Interviewer: The target is an FHA domain-containing protein from Actinomycetota.

Target sequence: MAPYLDVRKAAGSELFALETDQMTLGSDAANDITVSDRKVSRVHAVLQRYSVGWFLRDLDSTNGTYIKGVRLSSVHQLRHGDEIRVGDTTVVYRDPATISDPHRTLVTEPPPELTRREREVLIVLCRPLLSGGPFVEPASVRQMAKQLHVTEAAIKDHLGNLYRKFEIEGTGERRRLRLANEVLERGALTVAELRDGDAGTAT

Starting nanobody binder, numbered sequentially along its chain: QVQLVESGGGLVQAGGSLRLSCAASGSISRFLQTGWYRQAPGKQRELVAAIRRLVPIYYADSVKGRFTLSRDNAKNTVYLQMNSLKPEDTAVYYCNVNGSDEYWGQGTQVTVSS

Predicted starting complex, target first:
Amino acid sequence: MAPYLDVRKAAGSELFALETDQMTLGSDAANDITVSDRKVSRVHAVLQRYSVGWFLRDLDSTNGTYIKGVRLSSVHQLRHGDEIRVGDTTVVYRDPATISDPHRTLVTEPPPELTRREREVLIVLCRPLLSGGPFVEPASVRQMAKQLHVTEAAIKDHLGNLYRKFEIEGTGERRRLRLANEVLERGALTVAELRDGDAGTAT
Amino acid sequence: QVQLVESGGGLVQAGGSLRLSCAASGSISRFLQTGWYRQAPGKQRELVAAIRRLVPIYYADSVKGRFTLSRDNAKNTVYLQMNSLKPEDTAVYYCNVNGSDEYWGQGTQVTVSS
């Protein structure tokens, strides 16, 4: 039986099964999990499945995401019974199979923690990969500098730090594609972040 | 180090079908793009179909509705089902993966006679 979220409302509970590997939560009807609450951001948080379990990440929401009264500042691995507060709404994570097979998945770990600035740089790097056209190319240093209103030298410095953080090997121009590949494979960015570009500003 | 081996090419009459297979020596699910290119004599190589991360499967306009790309991650194999084949589909078809590195197969000839 799949894990699910129990969204607690005054009129009762609404249950959402976690059946895809990435699910958004927010007040906008386009989310996978819609929370009708004026203090909840349009795209407030994301739940992502990794080999070791389900993780919750706040998408720079206006009022924050809380577990047991503590505001999340980083990605949090969900455990059965975790009570998540967004706005005035309580959401409970339920995992009927709380004992996992330790050999079920061994390959994918959550990505490194990212600062807001690092996330902005990666969004600009990866966004061209969503074009749907015949080419698979991340943004160039020049394009990134233009979009972020900084120098190419500043972009190169940001990329250098990200290459170290994501342990990207090699030299030369393929490093940007390797970084983009690693970022997307490990789920460091969501489709919502890549398409919206500023997921934390809508409340 | 991933080796890609194509199979399933050959000669077929217009309106017929072929299924191309690309067997990989290692995991291909981690690449940003996995798919097929083709190159006809005197033309540039073109992307035919690709599985990409976070977006729908890409198909060139000339093959939409006729070709279907699929992947079996347990077998590290990519398939291109080609239906309603036309003489203009005649080309060498190449399996490709791209991401951390880029790898190509040797190519398999598809010839569609009228």

Designer: All structures and binding effects here are computed predictions, not experimental findings.

Interviewer: In the first trial, does the binder gain or lose affinity with R30I+R53L?

Designer: It is predicted to lose a great deal. Binder Arg30 in CDR1 lies against target Glu185 and makes a backbone hydrogen bond to Asn181, while binder Arg53 in CDR2 rests on target Leu184. The variant has no reliable pose, so the starting design remains the baseline.

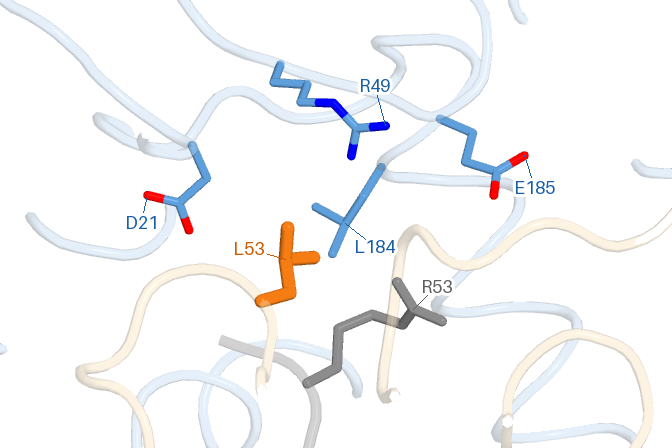
R53L near target Leu184 and Glu185, with the old side chain gray, the new one orange and target residues blue. Only one of the repeated predictions is pictured each time, with dashes for its possible hydrogen bonds; the text counts only contacts that most of the models share.

Interviewer: Verdict on R53M+L54F?

Designer: Beneficial in the model, and it becomes the baseline. In CDR2, Met53 keeps target Leu184 and adds Glu185, while Phe54 keeps target Leu184 and Val191 but leaves Leu130. Binder Ser100 also gains a backbone hydrogen bond to target Asn181. The pair probably covers this largely hydrophobic patch better.

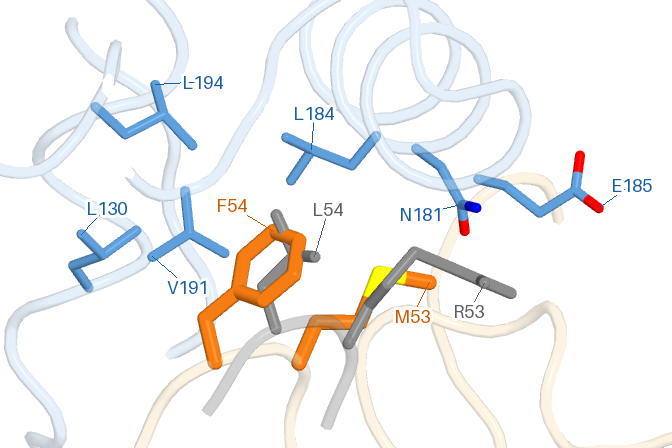
R53M+L54F with target Leu130, Leu184, Glu185 and Val191.

Interviewer: Does R30Y+N98M favour binding or disfavour it?

Designer: It strongly disfavours predicted binding. Methionine cannot reproduce the amide of CDR3 Asn98, a residue that hydrogen-bonds to target Arg174, and tyrosine removes a positive charge beside target Glu185. Either loss could matter, but no dependable structure emerges.

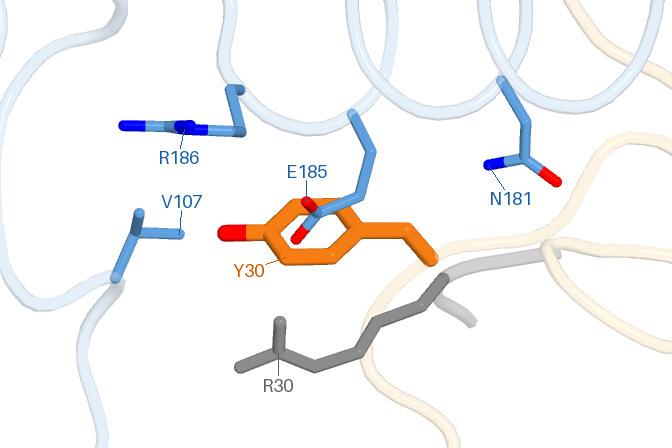
R30Y laid onto the baseline pose, near target Asn181 and Glu185.

Interviewer: How should V55F+G99W rank against the baseline?

Designer: Far below it in predicted binding. CDR2 Val55 touches target Leu130, and the backbone of CDR3 Gly99 bonds to target Arg174. Large rings may crowd these sites, although the variant's placement is too uncertain to tell.

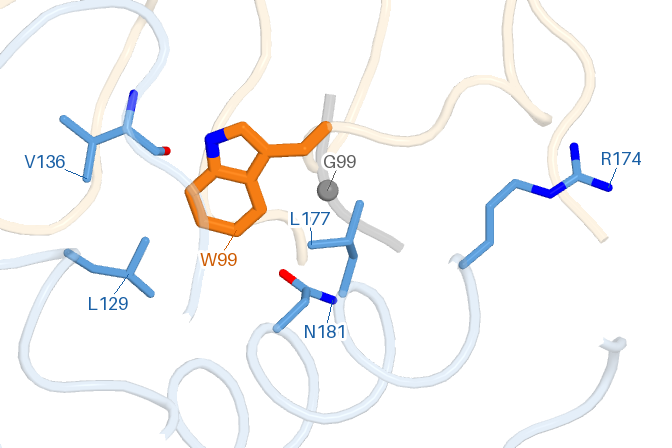
G99W with target Arg174, Leu177 and Asn181.

Interviewer: Is L32N+S100T affinity-enhancing, affinity-reducing or neutral?

Designer: Sharply affinity-reducing, as modelled, with no trustworthy pose. CDR1 Leu32 sits among target Leu129, Val136 and Leu177, nonpolar surroundings that probably suit asparagine poorly. Branched threonine might also disturb the backbone bonds from CDR3 Ser100 to target Arg178 and Asn181.

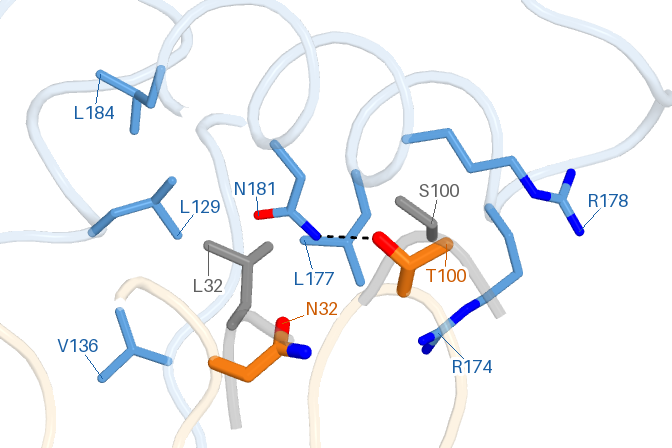
L32N+S100T with target Leu129, Val136, Leu177, Arg178 and Asn181.

Interviewer: Which way does affinity move with V55P+S100L?

Designer: Steeply downward in the prediction, which settles on no clear pose. Proline restricts the backbone and could bend CDR2 away from target Leu130, while leucine puts a nonpolar group near target Arg178 and Asn181. Their effects cannot be separated.

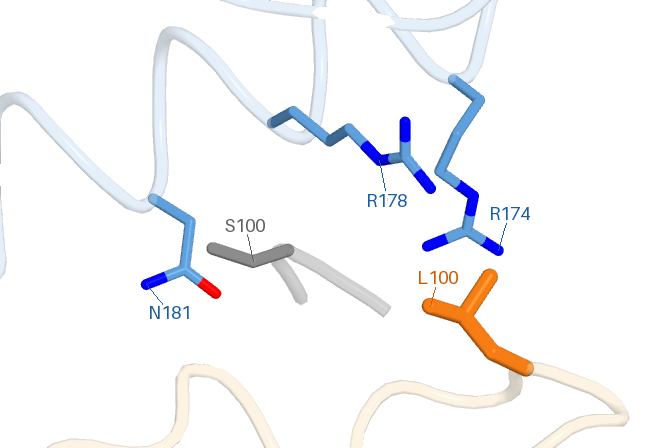
S100L laid onto the baseline pose, near target Arg174, Arg178 and Asn181.

Interviewer: Could you tell me whether R30K+F31I gains or loses affinity?

Designer: It is expected to lose heavily. Lysine retains the charge near target Glu185, and CDR1 Phe31 only grazes target Asn181. The old contacts don't explain such a drop, and the new ones cannot be assigned.

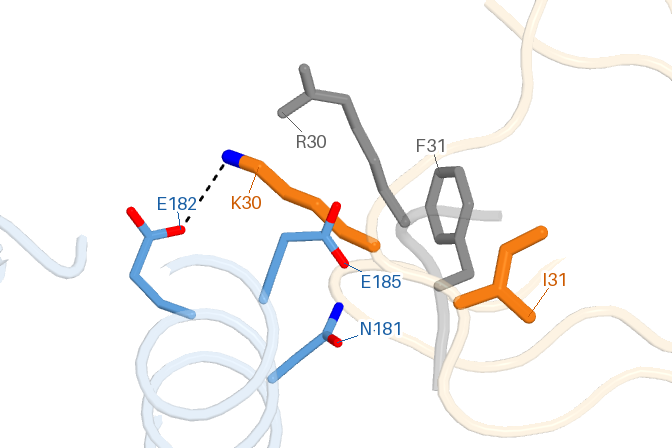
R30K+F31I with target Asn181, Glu182 and Glu185.

Interviewer: What is the verdict on L32F+M53W?

Designer: Predicted to be beneficial, so both edits join the baseline. Binder Phe32 keeps target Leu129, Val136 and the backbone bond to Asn181, though it no longer packs against Leu177 or Asn181. Binder Trp53 now spans target Asn181 as well as Leu184 and Glu185. Elsewhere, binder Gln33 leaves target Val136, and binder Ser100 bonds to target Asn181 through its side chain instead of its backbone. Broad aromatic faces may fit this surface better, but neither edit earns the credit alone.

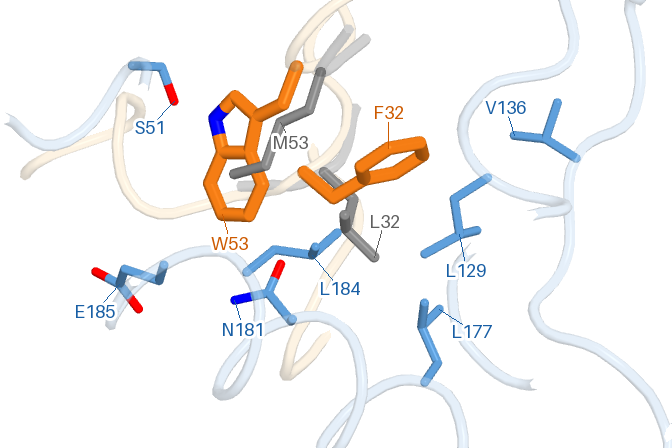
L32F+M53W with target Leu129, Val136, Asn181, Leu184 and Glu185.

Interviewer: Is binding favoured or disfavoured by Y58R+D101N?

Designer: Heavily disfavoured, according to the model, which cannot place the variant securely. CDR2 Tyr58 lies against the target loop at Gly133 and Pro134, and CDR3 Asp101 forms a salt bridge with target Arg178. Losing both the ring and the negative charge plausibly accounts for the decline.

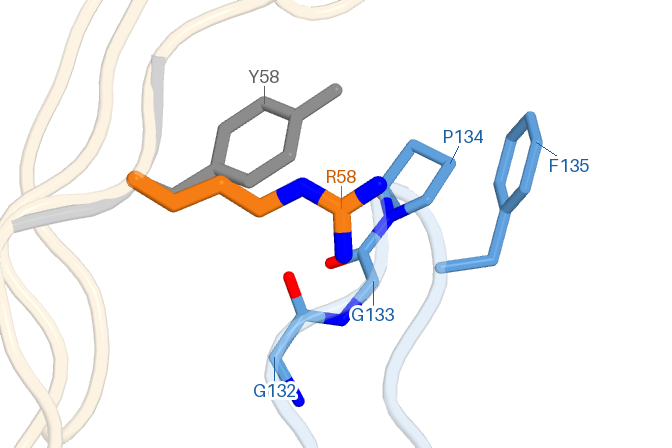
Y58R laid onto the baseline pose, near target Gly133 and Pro134.

Interviewer: Where does R52W+F54Y rank?

Designer: Far below the baseline in computed binding, with its pose unresolved. CDR2 Arg52 hydrogen-bonds to the backbone of target Gly133 and touches Val136, a reach that rigid tryptophan may not match. Tyrosine adds a hydroxyl where binder Phe54 meets target Tyr50, Leu184 and Val191, with unclear effect.

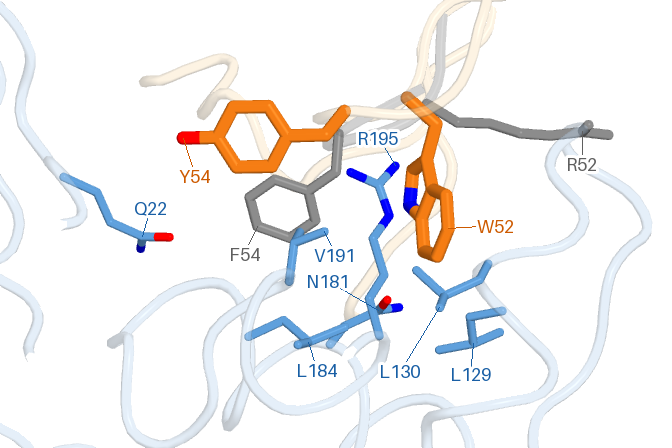
R52W+F54Y with target Leu129, Leu130, Leu184 and Val191.

Interviewer: How would you categorise F54L+Y58D?

Designer: Strongly affinity-reducing in the prediction, with no credible pose. Leucine shrinks the side chain facing target Leu184 and Val191, though the starting binder accommodates it. Aspartate replaces the ring against target Gly133 and Pro134 with a small charged group, which may cost more.

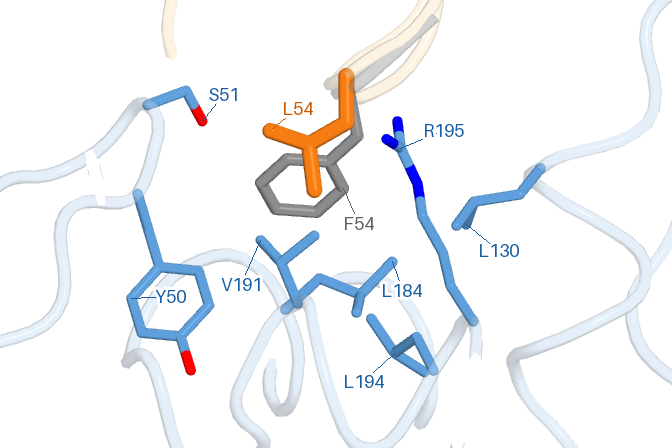
F54L laid onto the baseline pose, near target Tyr50, Leu184 and Val191.

Interviewer: In which direction does Y58F+N98V move affinity?

Designer: Far downward, as computed. Binder Phe58 still lies on target Gly133 and Pro134. Binder Val98, however, loses the hydrogen bond to target Arg174 and merely brushes Leu177, and binder Gly99 loses its backbone bond to that same arginine. This points to N98V as the likelier cause.

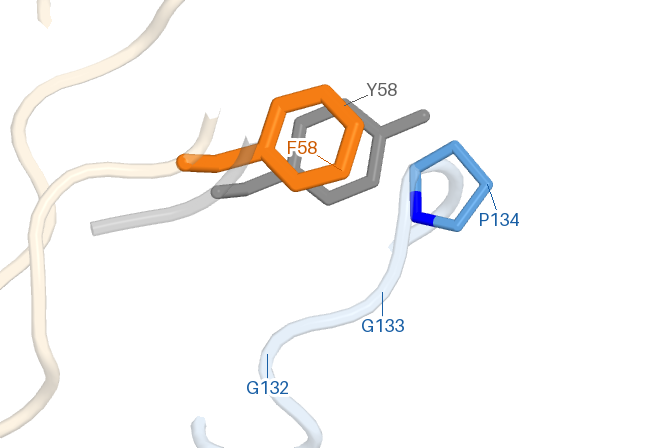
Y58F with target Gly132, Gly133 and Pro134.

Interviewer: Does R30S+D101E lose or gain affinity?

Designer: It loses much of its predicted affinity, and its placement is uncertain. Serine lacks the length and charge of binder Arg30 beside target Glu185. Glutamate keeps the charge of binder Asp101, but its extra length might misalign the salt bridge to target Arg178.

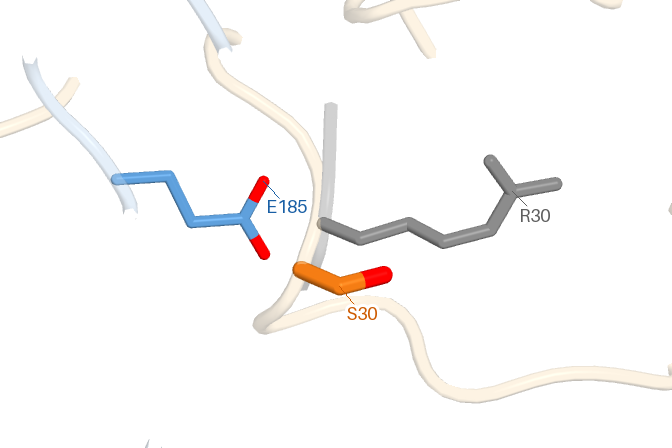
R30S with target Glu185.

Interviewer: Your verdict on F31Q+S100Y?

Designer: Beneficial, as predicted, and it becomes the baseline. The pose shifts. Binder Tyr100 packs along target Arg178, Asn181 and Glu182, and its hydroxyl reaches the backbone of Glu169. Its own backbone keeps serine's bond to target Arg178, adds Arg174 and takes over the bond to Asn181. Binder Gln31, like phenylalanine, hardly meets target Asn181. Tyrosine therefore looks the likelier contributor, though no variant isolates it.

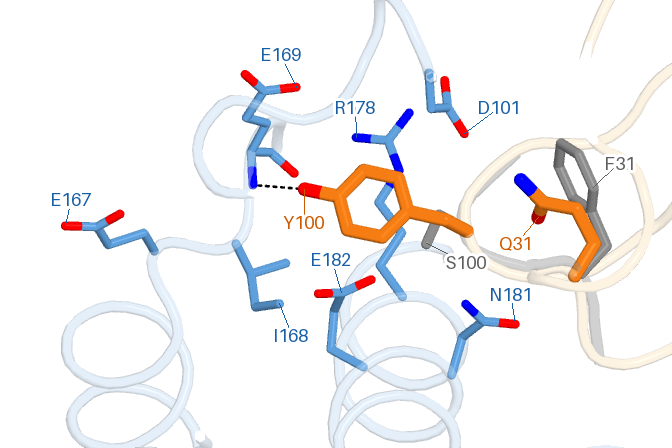
F31Q+S100Y with the old binder laid onto the new pose, near target Glu169, Arg178, Asn181 and Glu182.

Interviewer: Does I51A+F54Y favour or disfavour binding?

Designer: Neither, it seems: predicted binding is about level, and the baseline stays. CDR2 Ile51 has no steady target contact, and alanine only skims target Ser51. Binder Tyr54 keeps phenylalanine's contacts with target Leu184, Val191, Leu194 and Arg195, adding Leu130 and a hydrogen bond to the Leu184 backbone. Extra contacts need not bring a net gain.

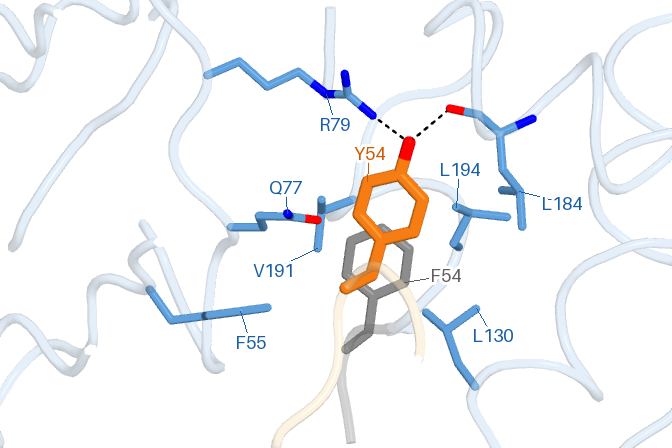
F54Y with target Leu130, Leu184, Val191 and Leu194.

Interviewer: How does R52F+Y100L rank against the baseline?

Designer: Far below it in modelled binding, without a convincing pose. Neither new side chain can hydrogen-bond, so the binder presumably loses the links from Arg52 and Tyr100 to the target backbone at Gly133 and Glu169, respectively.

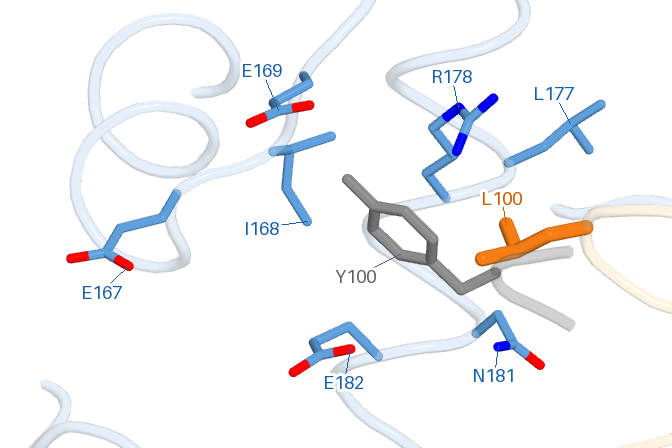
Y100L with target Glu169, Arg178, Asn181 and Glu182.

Interviewer: Which category fits V55P+Y100E?

Designer: Severely affinity-reducing, by prediction, so neither edit is kept. No pose is reliable, but proline may distort the contact with target Leu130. Glutamate gives up the ring along target Arg178 and could be repelled by Glu169 and Glu182.

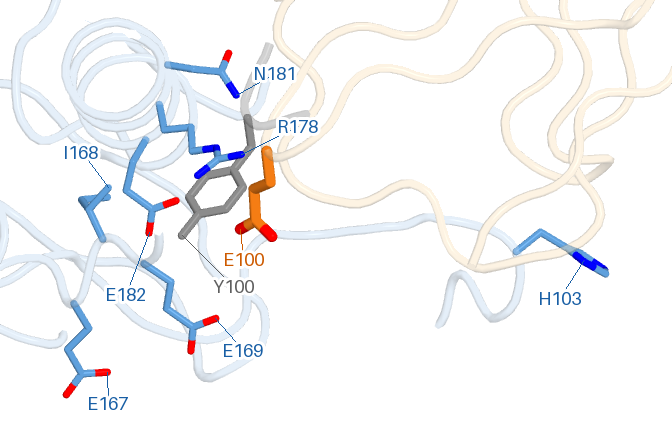
Y100E with target Glu169, Arg178 and Glu182.

Interviewer: Which design is best overall?

Designer: The one carrying F31Q+L32F+R53W+L54F+S100Y. It is predicted to bind far better than the start, with a confidently modelled interface.

Final sequence: QVQLVESGGGLVQAGGSLRLSCAASGSISRQFQTGWYRQAPGKQRELVAAIRWFVPIYYADSVKGRFTLSRDNAKNTVYLQMNSLKPEDTAVYYCNVNGYDEYWGQGTQVTVSS

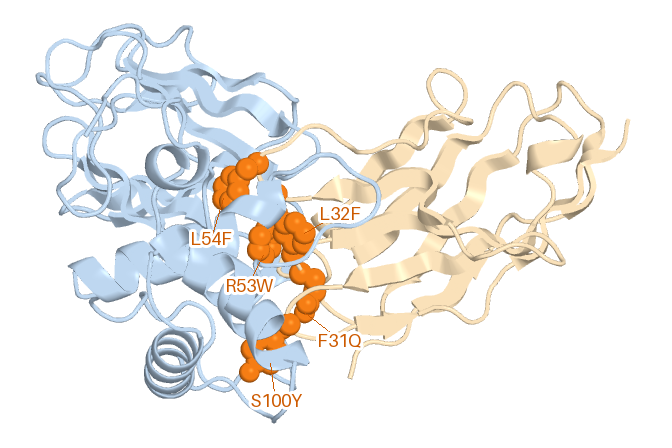
The whole final complex, with the target pale blue, the binder pale orange and side chains that differ from the start as orange spheres.

Interviewer: What does this target want from a binder?

Designer: The predictions favour aromatic side chains at particular binder positions: Phe32 against target Leu129 and Val136, Trp53 across Asn181, Leu184 and Glu185, and Phe54, or perhaps tyrosine, on Leu184, Val191 and Leu194. At binder position 100 they favour tyrosine, whose ring lies along the target helix while its hydroxyl reaches Glu169.

They also favour keeping the binder's polar contacts: Arg30 beside target Glu185, Arg52 bonded to target Gly133, Asn98 and Gly99 to target Arg174, and Asp101 to target Arg178. Binder Val55 covers target Leu130, while binder Leu47 and Tyr58 meet target Pro134.

They argue against replacing those polar contacts, even conservatively, and against asparagine at binder position 32, proline at 55, charge at 58, bulk at 99, and leucine or glutamate at 100. Because the edits come in pairs, each preference at a single position remains an inference.